# Designing a minibinder against a Flavobacterium peptidylprolyl isomerase

The site on this Flavobacterium peptidylprolyl isomerase posed a mixed chemical problem. Its helices placed greasy leucine and phenylalanine side chains near flexible, positively charged lysines and arginines, with a short loop alongside. A binder had to cover nonpolar surface while accommodating charges and backbone groups that would otherwise face water.

Target sequence: MKKILLLFVLFLGFSINASAQEINIEKGLNRTEMLKGVEEVATFLKIDANLKNAFTQLVDMRLEALSNAATTEEKKKINEKFNRKVLSGLTEAQRVQLKNNKAMYKKVIVE

Starting binder, 73 residues: SEEEEEEDSEETVRKLREKLKKFVEEYGTPEMKAEWEKVKNSGGKKLRLFILYIPINFKKNDEELEEVIEAAA

The two are predicted to dock like this:
């Protein structure tokens, strides 16, 4: 069934591929890769364990919310909210550091 | 991480605290209010940490939570 399930995803992907973001979200948003991004950003910004733990929990909350979303537009709204929440946990200085490194920024900000 | 309380501006912290207080008063569960009492006079770092644990409720408190997040970001 894995091959057949993959084919169904590809067919749905034509309408979802119009916003490529959903396919990239599914491929780029698996839990392992997102947690790796949190670790990298935490090291980069030298955030403490409490903030890192909060970001880790936000990964799980984001993925759960996305799994309940029915449309691409709903998924985009969900990602926008979680992105803003991540940024709200950072100070102004930390946000400047993060925005000055686009590769690092994209590890925790889902566009 | 210890000394880099680096500080949001005093204005930012004051606005954030005000928005959080309003949110917790209107929508906070007893548990959230208890946690708020522990951090309400804290600096920006702890206030921001508190924001991260507020559940996102896409149907109930979305607009008010967005105001808090906008003040923080």
């Amino acid at each position: 069934m894995k091959k057949i399930l993959l084919l169904f995803v590809l067919f749905l992907g034509f309408s979802i591929n119009a916003s490529a973001q959903e396919i990239n979200i599914e491929k780029g948003l698996n839990r392992t890769e997102m947690l790796k991004g949190v670790e990298e950003v935490a090291t980069f910004l030298k955030i403490d364990a409490n903030l890192k733990n909060a970001f880790t929990q936000l990964v799980d909350m984001r993925l759960e919310a996305l799994s309940n979303a029915a449309t691409t537009e709903e998924k985009k709204k969900i990602n926008e909210k979680f992105n803003r929440k991540v940024l709200s946990g950072l100070t102004e200085a930390q946000r400047v550091q993060l925005k000055n490194n686009k590769a690092m920024y994209k590890k925790v900000i889902v566009e | 991480s210890e000394e880099e309380e680096e500080e949001d501006s005093e204005e930012t912290v004051r606005k954030l605290r005000e928005k959080l207080k309003k949110f917790v008063e209107e929508y906070g569960t007893p548990e959230m209010k208890a946690e708020w009492e522990k951090v309400k006079n804290s600096g920006g770092k702890k206030l921001r940490l508190f924001i991260l644990y507020i559940p996102i409720n896409f149907k109930k408190n979305d607009e008010e939570l967005e105001e808090v997040i906008e003040a923080a970001a």

All structures and outcomes here were computed, and no affinity was measured. Each candidate added script-chosen changes to the working design, the best binder up to that point, and was compared with it. Residues belong to the binder unless marked as the target's.

## Arg48His and Glu70Arg

With Arg48His and Glu70Arg, the binder was predicted to hold the target far less firmly, and both were discarded. Arg48 had hydrogen-bonded to the backbone of target Ser88 and Leu90, while Glu70 had formed a salt bridge with target Arg84. The candidate had no reliable placement. Histidine may have lacked the reach, and Arg70 may have repelled the target's arginine.

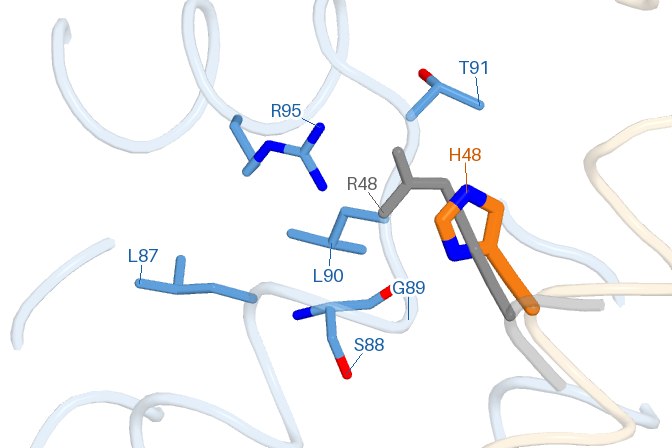
Arg48His near target Ser88, Leu90 and Arg95, with the old side chain gray, the new one orange and target residues blue. In every panel, a dashed line is a polar contact in that particular model; the discussion ignores those that don't recur across predictions.

## Asp8Tyr and Arg48Trp

Checked computationally, Asp8Tyr with Arg48Trp looked like a major downgrade and was dropped. Asp8 had only grazed target Thr91 and Glu92, whereas Arg48 had also rested against target Gly89 and Leu90. No convincing complex emerged. A rigid tryptophan probably could not reproduce arginine's hydrogen bonds, although the tyrosine may have contributed.

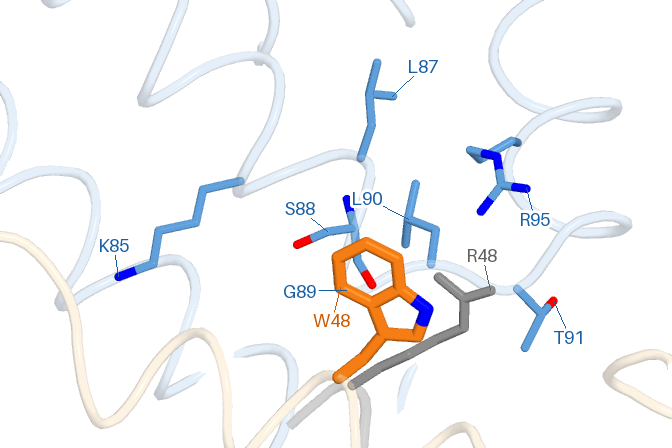
Arg48Trp laid onto the earlier design's pose, beside target Ser88, Gly89 and Leu90.

## Glu70Lys and Ala73Gln

As a result of Glu70Lys and Ala73Gln, predicted affinity rose, and both entered the working design. Lys70 gave up the bridge to target Arg84. Where Ala73 had scarcely met the target, Gln73 hydrogen-bonded to the backbone of target Arg84, lay against target Arg95 and bonded to it through its own backbone. The longer, polar terminal residue plausibly outweighed the lost bridge.

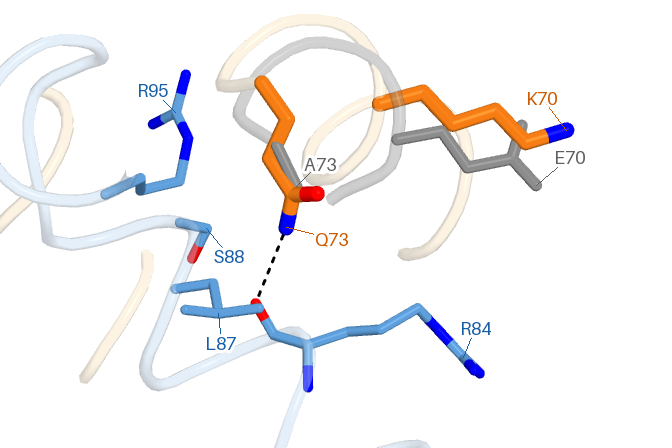
Ala73Gln and Glu70Lys with target Arg84, Ser88 and Arg95.

## Phe58Asn and Leu65Asn

According to the prediction, Phe58Asn and Leu65Asn made the binder worse at holding the target, so neither was kept. Phe58 had covered target Ile78 and Lys81, but Asn58 made no lasting contact, and Asn65 merely brushed target Lys85. Leu52's backbone bond to target Lys85 and Glu66's bridge to target Lys81 also disappeared. Losing nonpolar cover was one likely cost.

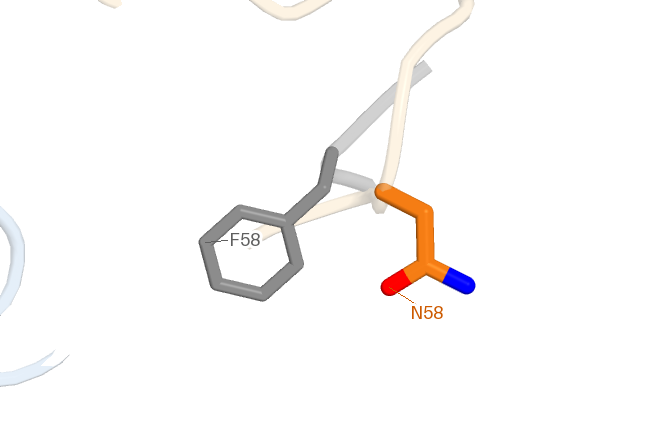
Phe58Asn, with the old binder laid onto the new pose and no target residue close enough to draw.

## Ile54Phe and Asp62Val

With Ile54Phe and Asp62Val, the modelled grip was much weaker, and the pair was rejected. Ile54's backbone had hydrogen-bonded to target Lys85, and Asp62 had paired with target Lys81. The binder's position became uncertain. Valine could not form that salt bridge, and the bulkier phenylalanine may have disturbed the third helix.

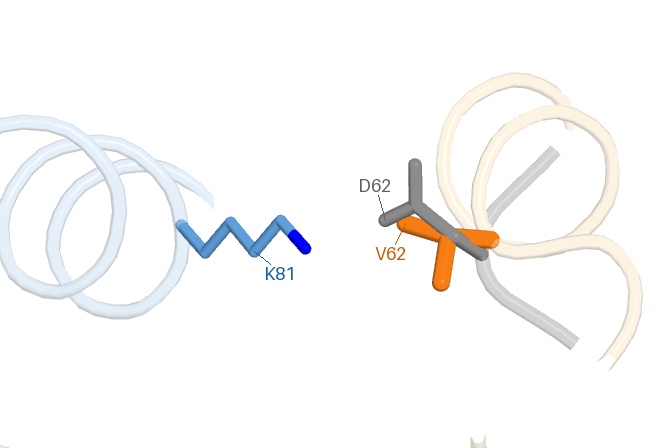
Asp62Val beside target Lys81.

## Arg48Gly and Gln73Lys

In silico, Arg48Gly with Gln73Lys looked like a severe downgrade and went no further. No dependable binding mode remained. Glycine removed the side chain that had bonded to the backbone of target Ser88 and Leu90. Lysine put a positive charge where glutamine had met target Arg84 and Arg95, so either change could have mattered.

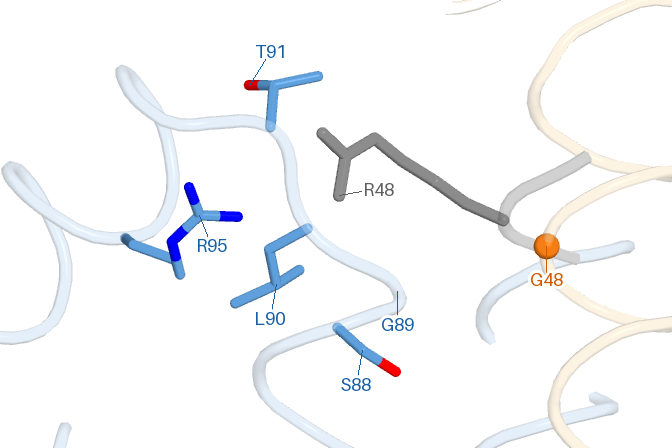
Arg48Gly laid onto the earlier design's pose, near target Ser88, Leu90 and Arg95.

## Leu52Gly and Ile69Met

Following Leu52Gly and Ile69Met, predicted affinity fell sharply, and the working design stayed unchanged. Leu52 had nestled among target Ala54, Phe55, Leu58 and Gly89, while Ile69 had leaned on target Arg84. The candidate could not be placed with confidence. Glycine presumably left that greasy patch unfilled and loosened the helix, though methionine's share was unknown.

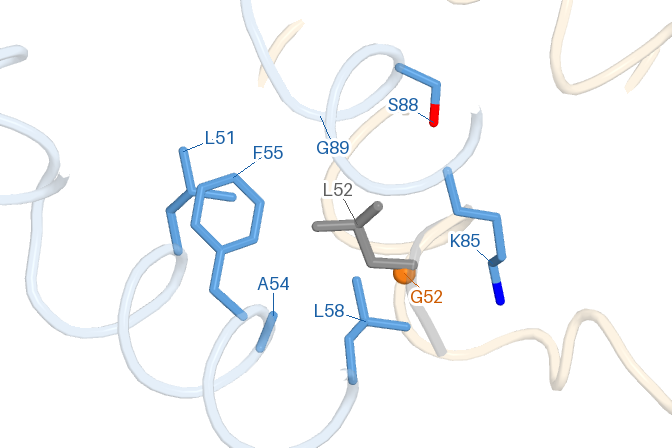
Leu52Gly laid onto the earlier design's pose, facing target Ala54, Phe55, Leu58 and Gly89.

## Glu10Pro and Lys70Glu

The prediction had Glu10Pro and Lys70Glu making the binder better at holding the target, and both were carried forward. Neither position touched the target consistently before or after, so contacts did not explain the gain. Proline might have steadied the start of the first helix, and restoring glutamate might have suited the positive surface nearby.

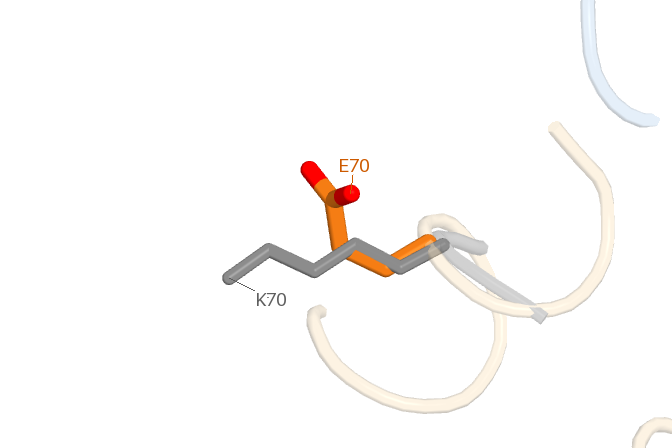
Lys70Glu, with no target residue close enough to draw.

## Leu47Glu and Ile56Leu

With Leu47Glu and Ile56Leu, the binder was expected to hold far less firmly, and both were set aside. Ile56 had sat against target Lys81, Phe82 and Lys85, while Leu47 had no stable target contact. No trustworthy pose followed. A charge at position 47 may have upset the binder's own fold, or leucine's different branching may have fitted poorly.

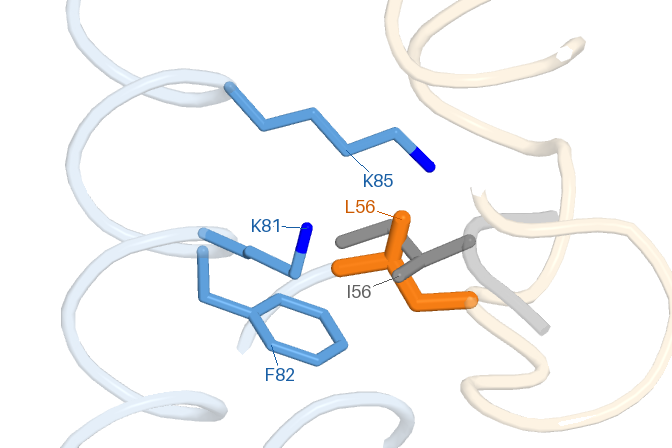
Ile56Leu with target Lys81, Phe82 and Lys85.

## Arg48His and Leu52Gln

Checked by computation, Arg48His with Leu52Gln amounted to a large downgrade and was discarded. The binder no longer docked convincingly. Histidine shortened the side chain that had reached the backbone of target Ser88 and Leu90, and glutamine brought a polar amide to the patch around target Phe55. Both were plausible causes.

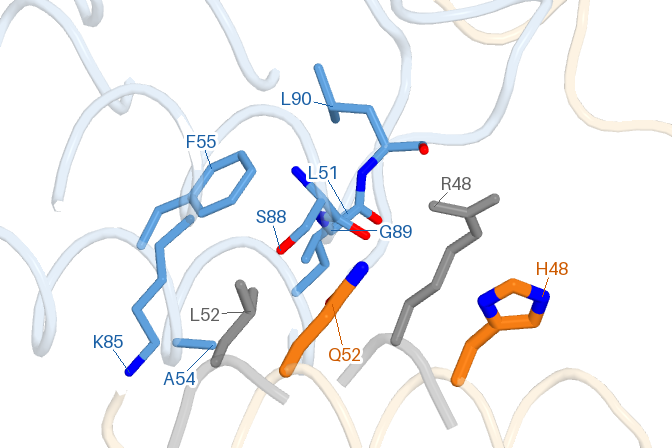
Leu52Gln and Arg48His laid onto the earlier design's pose, near target Phe55, Ser88 and Leu90.

## Glu66Arg and Ala72Leu

As a result of Glu66Arg and Ala72Leu, much of the predicted affinity was lost, and neither was retained. Glu66 had bridged to target Lys81 and Arg84, and Ala72 had fitted against target Ser88 with its backbone bonded to target Arg95. No clear arrangement survived. Reversing the charge between those positive residues was a likely problem, with crowding by leucine also possible.

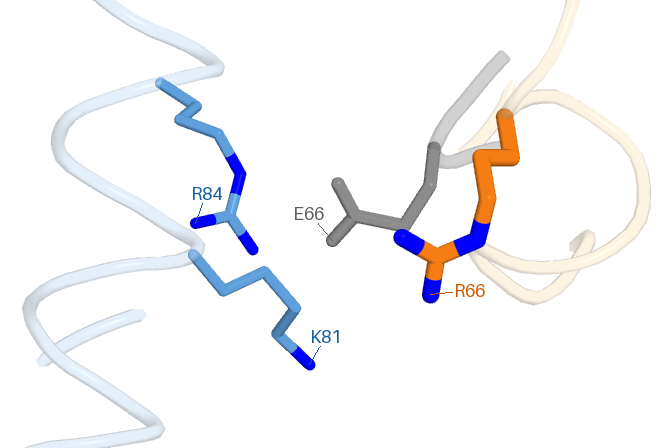
Glu66Arg near target Lys81 and Arg84.

## Leu49Val and Leu52Arg

According to the prediction, Leu49Val and Leu52Arg left the binder much worse at holding the target, and they were dropped. Leu49 had contacted target Asn50 and Leu51, beside the patch occupied by Leu52. The candidate found no reliable seat. Valine offered less reach, and arginine would probably have buried a charge against nonpolar side chains.

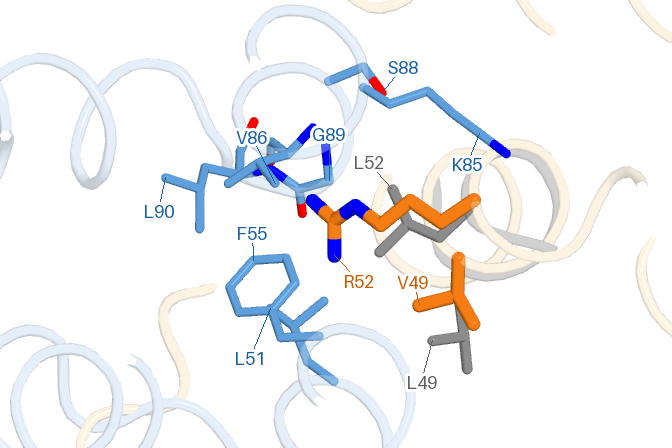
Leu52Arg and Leu49Val laid onto the earlier design's pose, near target Leu51, Phe55 and Lys85.

## Glu5Asp and Pro55Ala

With Glu5Asp and Pro55Ala, the binder held the target far more firmly in the model, and this became the working design. Position 5 stayed out of steady contact, but Ala55 settled against target Lys85, which proline had only skimmed. The pose shifted, bringing Asp8 onto target Thr91 and giving Asp8 and Ser9 hydrogen bonds with target Glu92. Lys45's bridge to target Asp48, Leu52's backbone bond to target Lys85 and Tyr53's contact with target Ala54 were lost.

Proline lacks the backbone hydrogen that a helix normally uses, so alanine may have let the third helix sit better. That change was never tested alone.

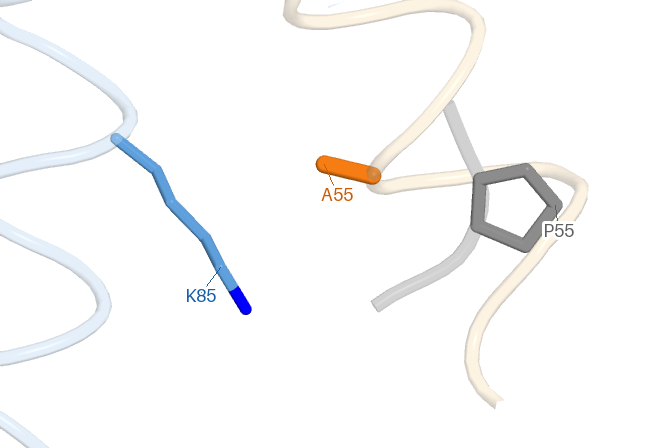
Pro55Ala beside target Lys85, with the old binder laid onto the new pose.

## Glu63Asp and Glu70Ala

Computationally, Glu63Asp with Glu70Ala looked like a wash and was not adopted. The glutamates' respective bridges to target Lys81 and Arg84 vanished, while Ile69 exchanged contact with target Lys85 for Ser88. These bridges may have been worth little, since water competes well for exposed charges.

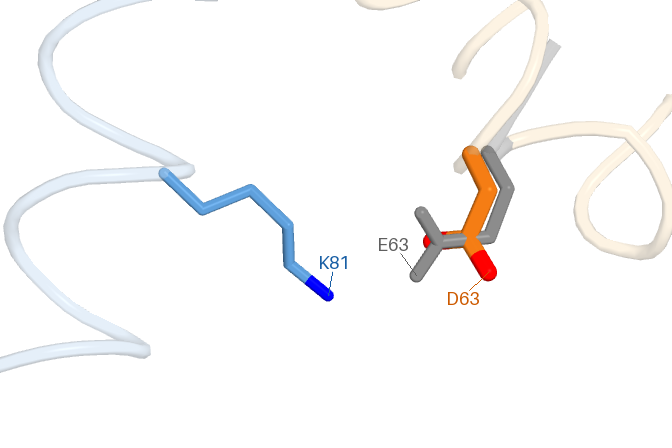
Glu63Asp beside target Lys81.

## Glu63Lys and Gln73Arg

After Glu63Lys and Gln73Arg, predicted affinity was essentially unchanged, so the working design stood. Lys63 lost the bridge to target Lys81, and Arg73 only grazed target Arg95, without glutamine's hydrogen bonds. New contacts may have compensated: Glu7 formed a backbone-to-backbone bond with target Glu92, and Ile69 reached target Ser88.

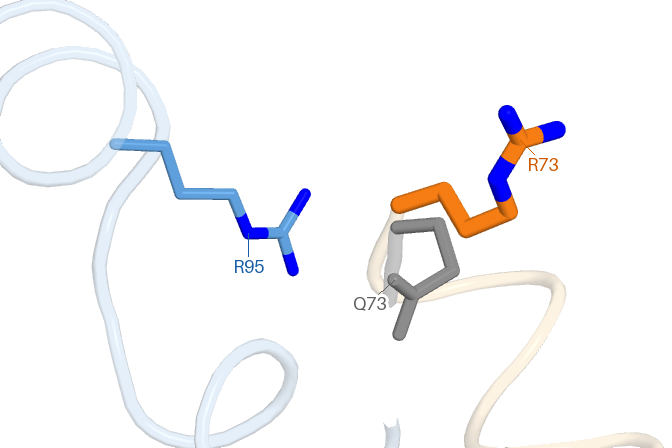
Gln73Arg near target Arg95, with the old binder laid onto the new pose.

## Glu63Phe and Ala72Met

By the prediction, Glu63Phe and Ala72Met made the binder no better or worse at holding on, and neither was kept. Phe63 lost touch with target Lys81, Met72 gave up alanine's contact with target Ser88, and positions 72 and 73 lost their hydrogen bonds to the target. Ile51 and Ile69 met target Ser88 instead, and Glu66 paired with target Lys85, perhaps offsetting those losses.

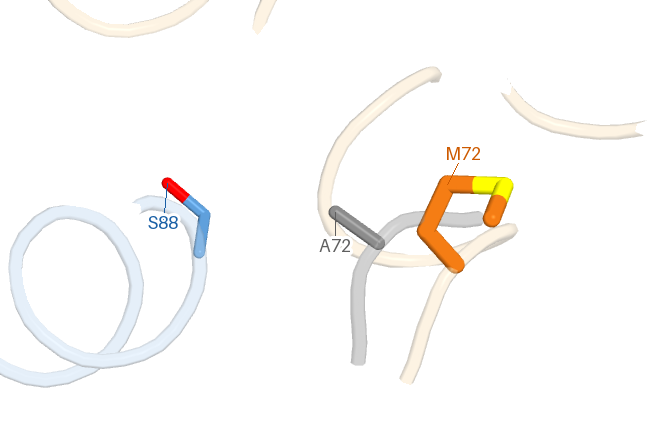
Ala72Met beside target Ser88.

## Ser9Gly and Glu70Ala

With Ser9Gly and Glu70Ala, the binder was predicted to hold about as firmly, and the pair was left out. Gly9 preserved the bond to target Glu92, which came from the binder's backbone and needed no serine. Ala70 again lost the bridge to target Arg84, and Ile69 again traded target Lys85 for Ser88.

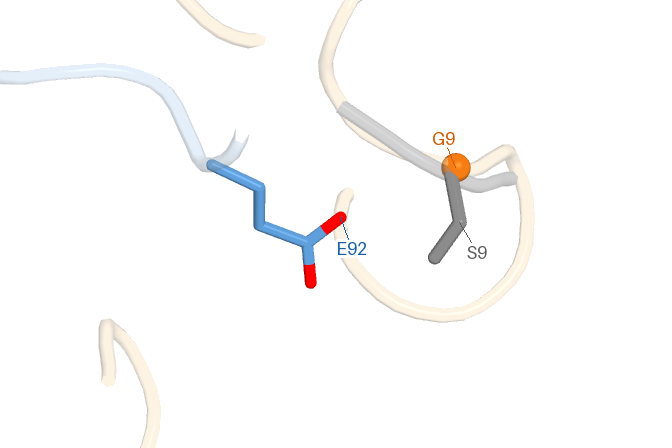
Ser9Gly beside target Glu92.

## Glu7Leu and Glu63Gln

Checked in silico, Glu7Leu with Glu63Gln came out roughly even and was not carried forward. Glu7 had hydrogen-bonded to target Thr91 and touched target Ala93, whereas Leu7 barely reached the threonine. Neutral Gln63 lost the bridge to target Lys81. Both interactions appeared dispensable.

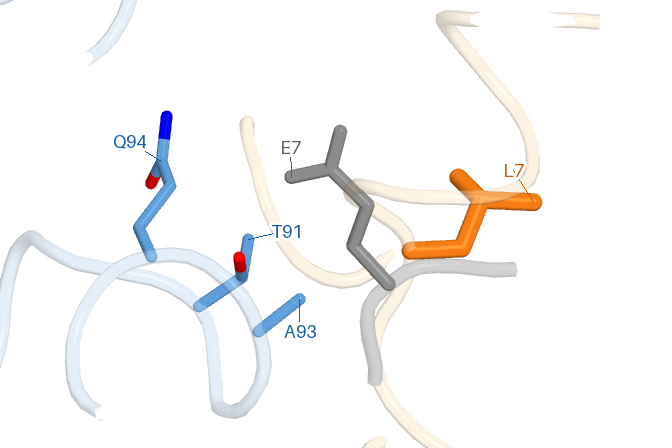
Glu7Leu near target Thr91, Ala93 and Gln94.

## The resulting design

The best design overall carried Glu5Asp, Glu10Pro, Pro55Ala and Ala73Gln. Its interface was modelled with confidence, and its predicted binding far exceeded that of the starting binder.

Final sequence: SEEEDEEDSPETVRKLREKLKKFVEEYGTPEMKAEWEKVKNSGGKKLRLFILYIAINFKKNDEELEEVIEAAQ

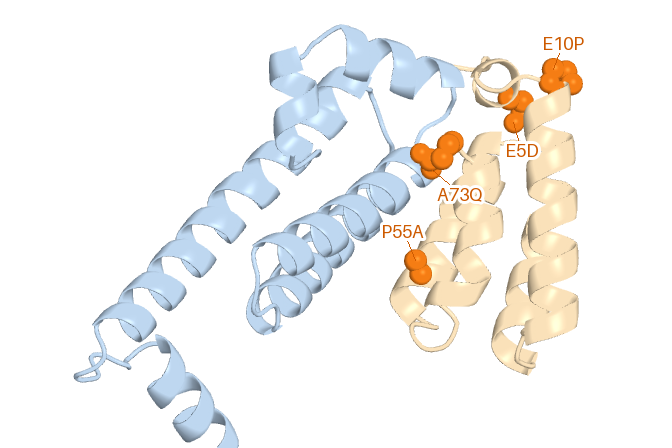
The whole final complex, with the target pale blue, the binder pale orange and side chains that differ from the start as orange spheres.

## What this target wants from a binder

The predictions favored a third helix with Arg48 reaching the backbone of target Ser88 and Leu90, and nonpolar Leu52 covering target Ala54, Phe55, Leu58 and Gly89. Every candidate replacing either fared far worse, though always alongside another change. Leu49 and Ile56 extended the nonpolar surface, with Ile56 ending against target Ala54, Gln57 and Met61. Small, helix-friendly Ala55 against target Lys85 accompanied the largest gain.

On the fourth helix, the predictions favored acidic Asp62 and Glu66, which finally paired with target Lys85 and Arg84. The loop at positions 7 to 9 and the end at 72 and 73 added hydrogen bonds but tolerated substitution in the final pose, as did positions 63 and 70. The changes to avoid, judging from these paired predictions, were replacing Arg48, shrinking Leu52 or making it polar, putting charge at 47, removing the acid at 62 and reversing it at 66.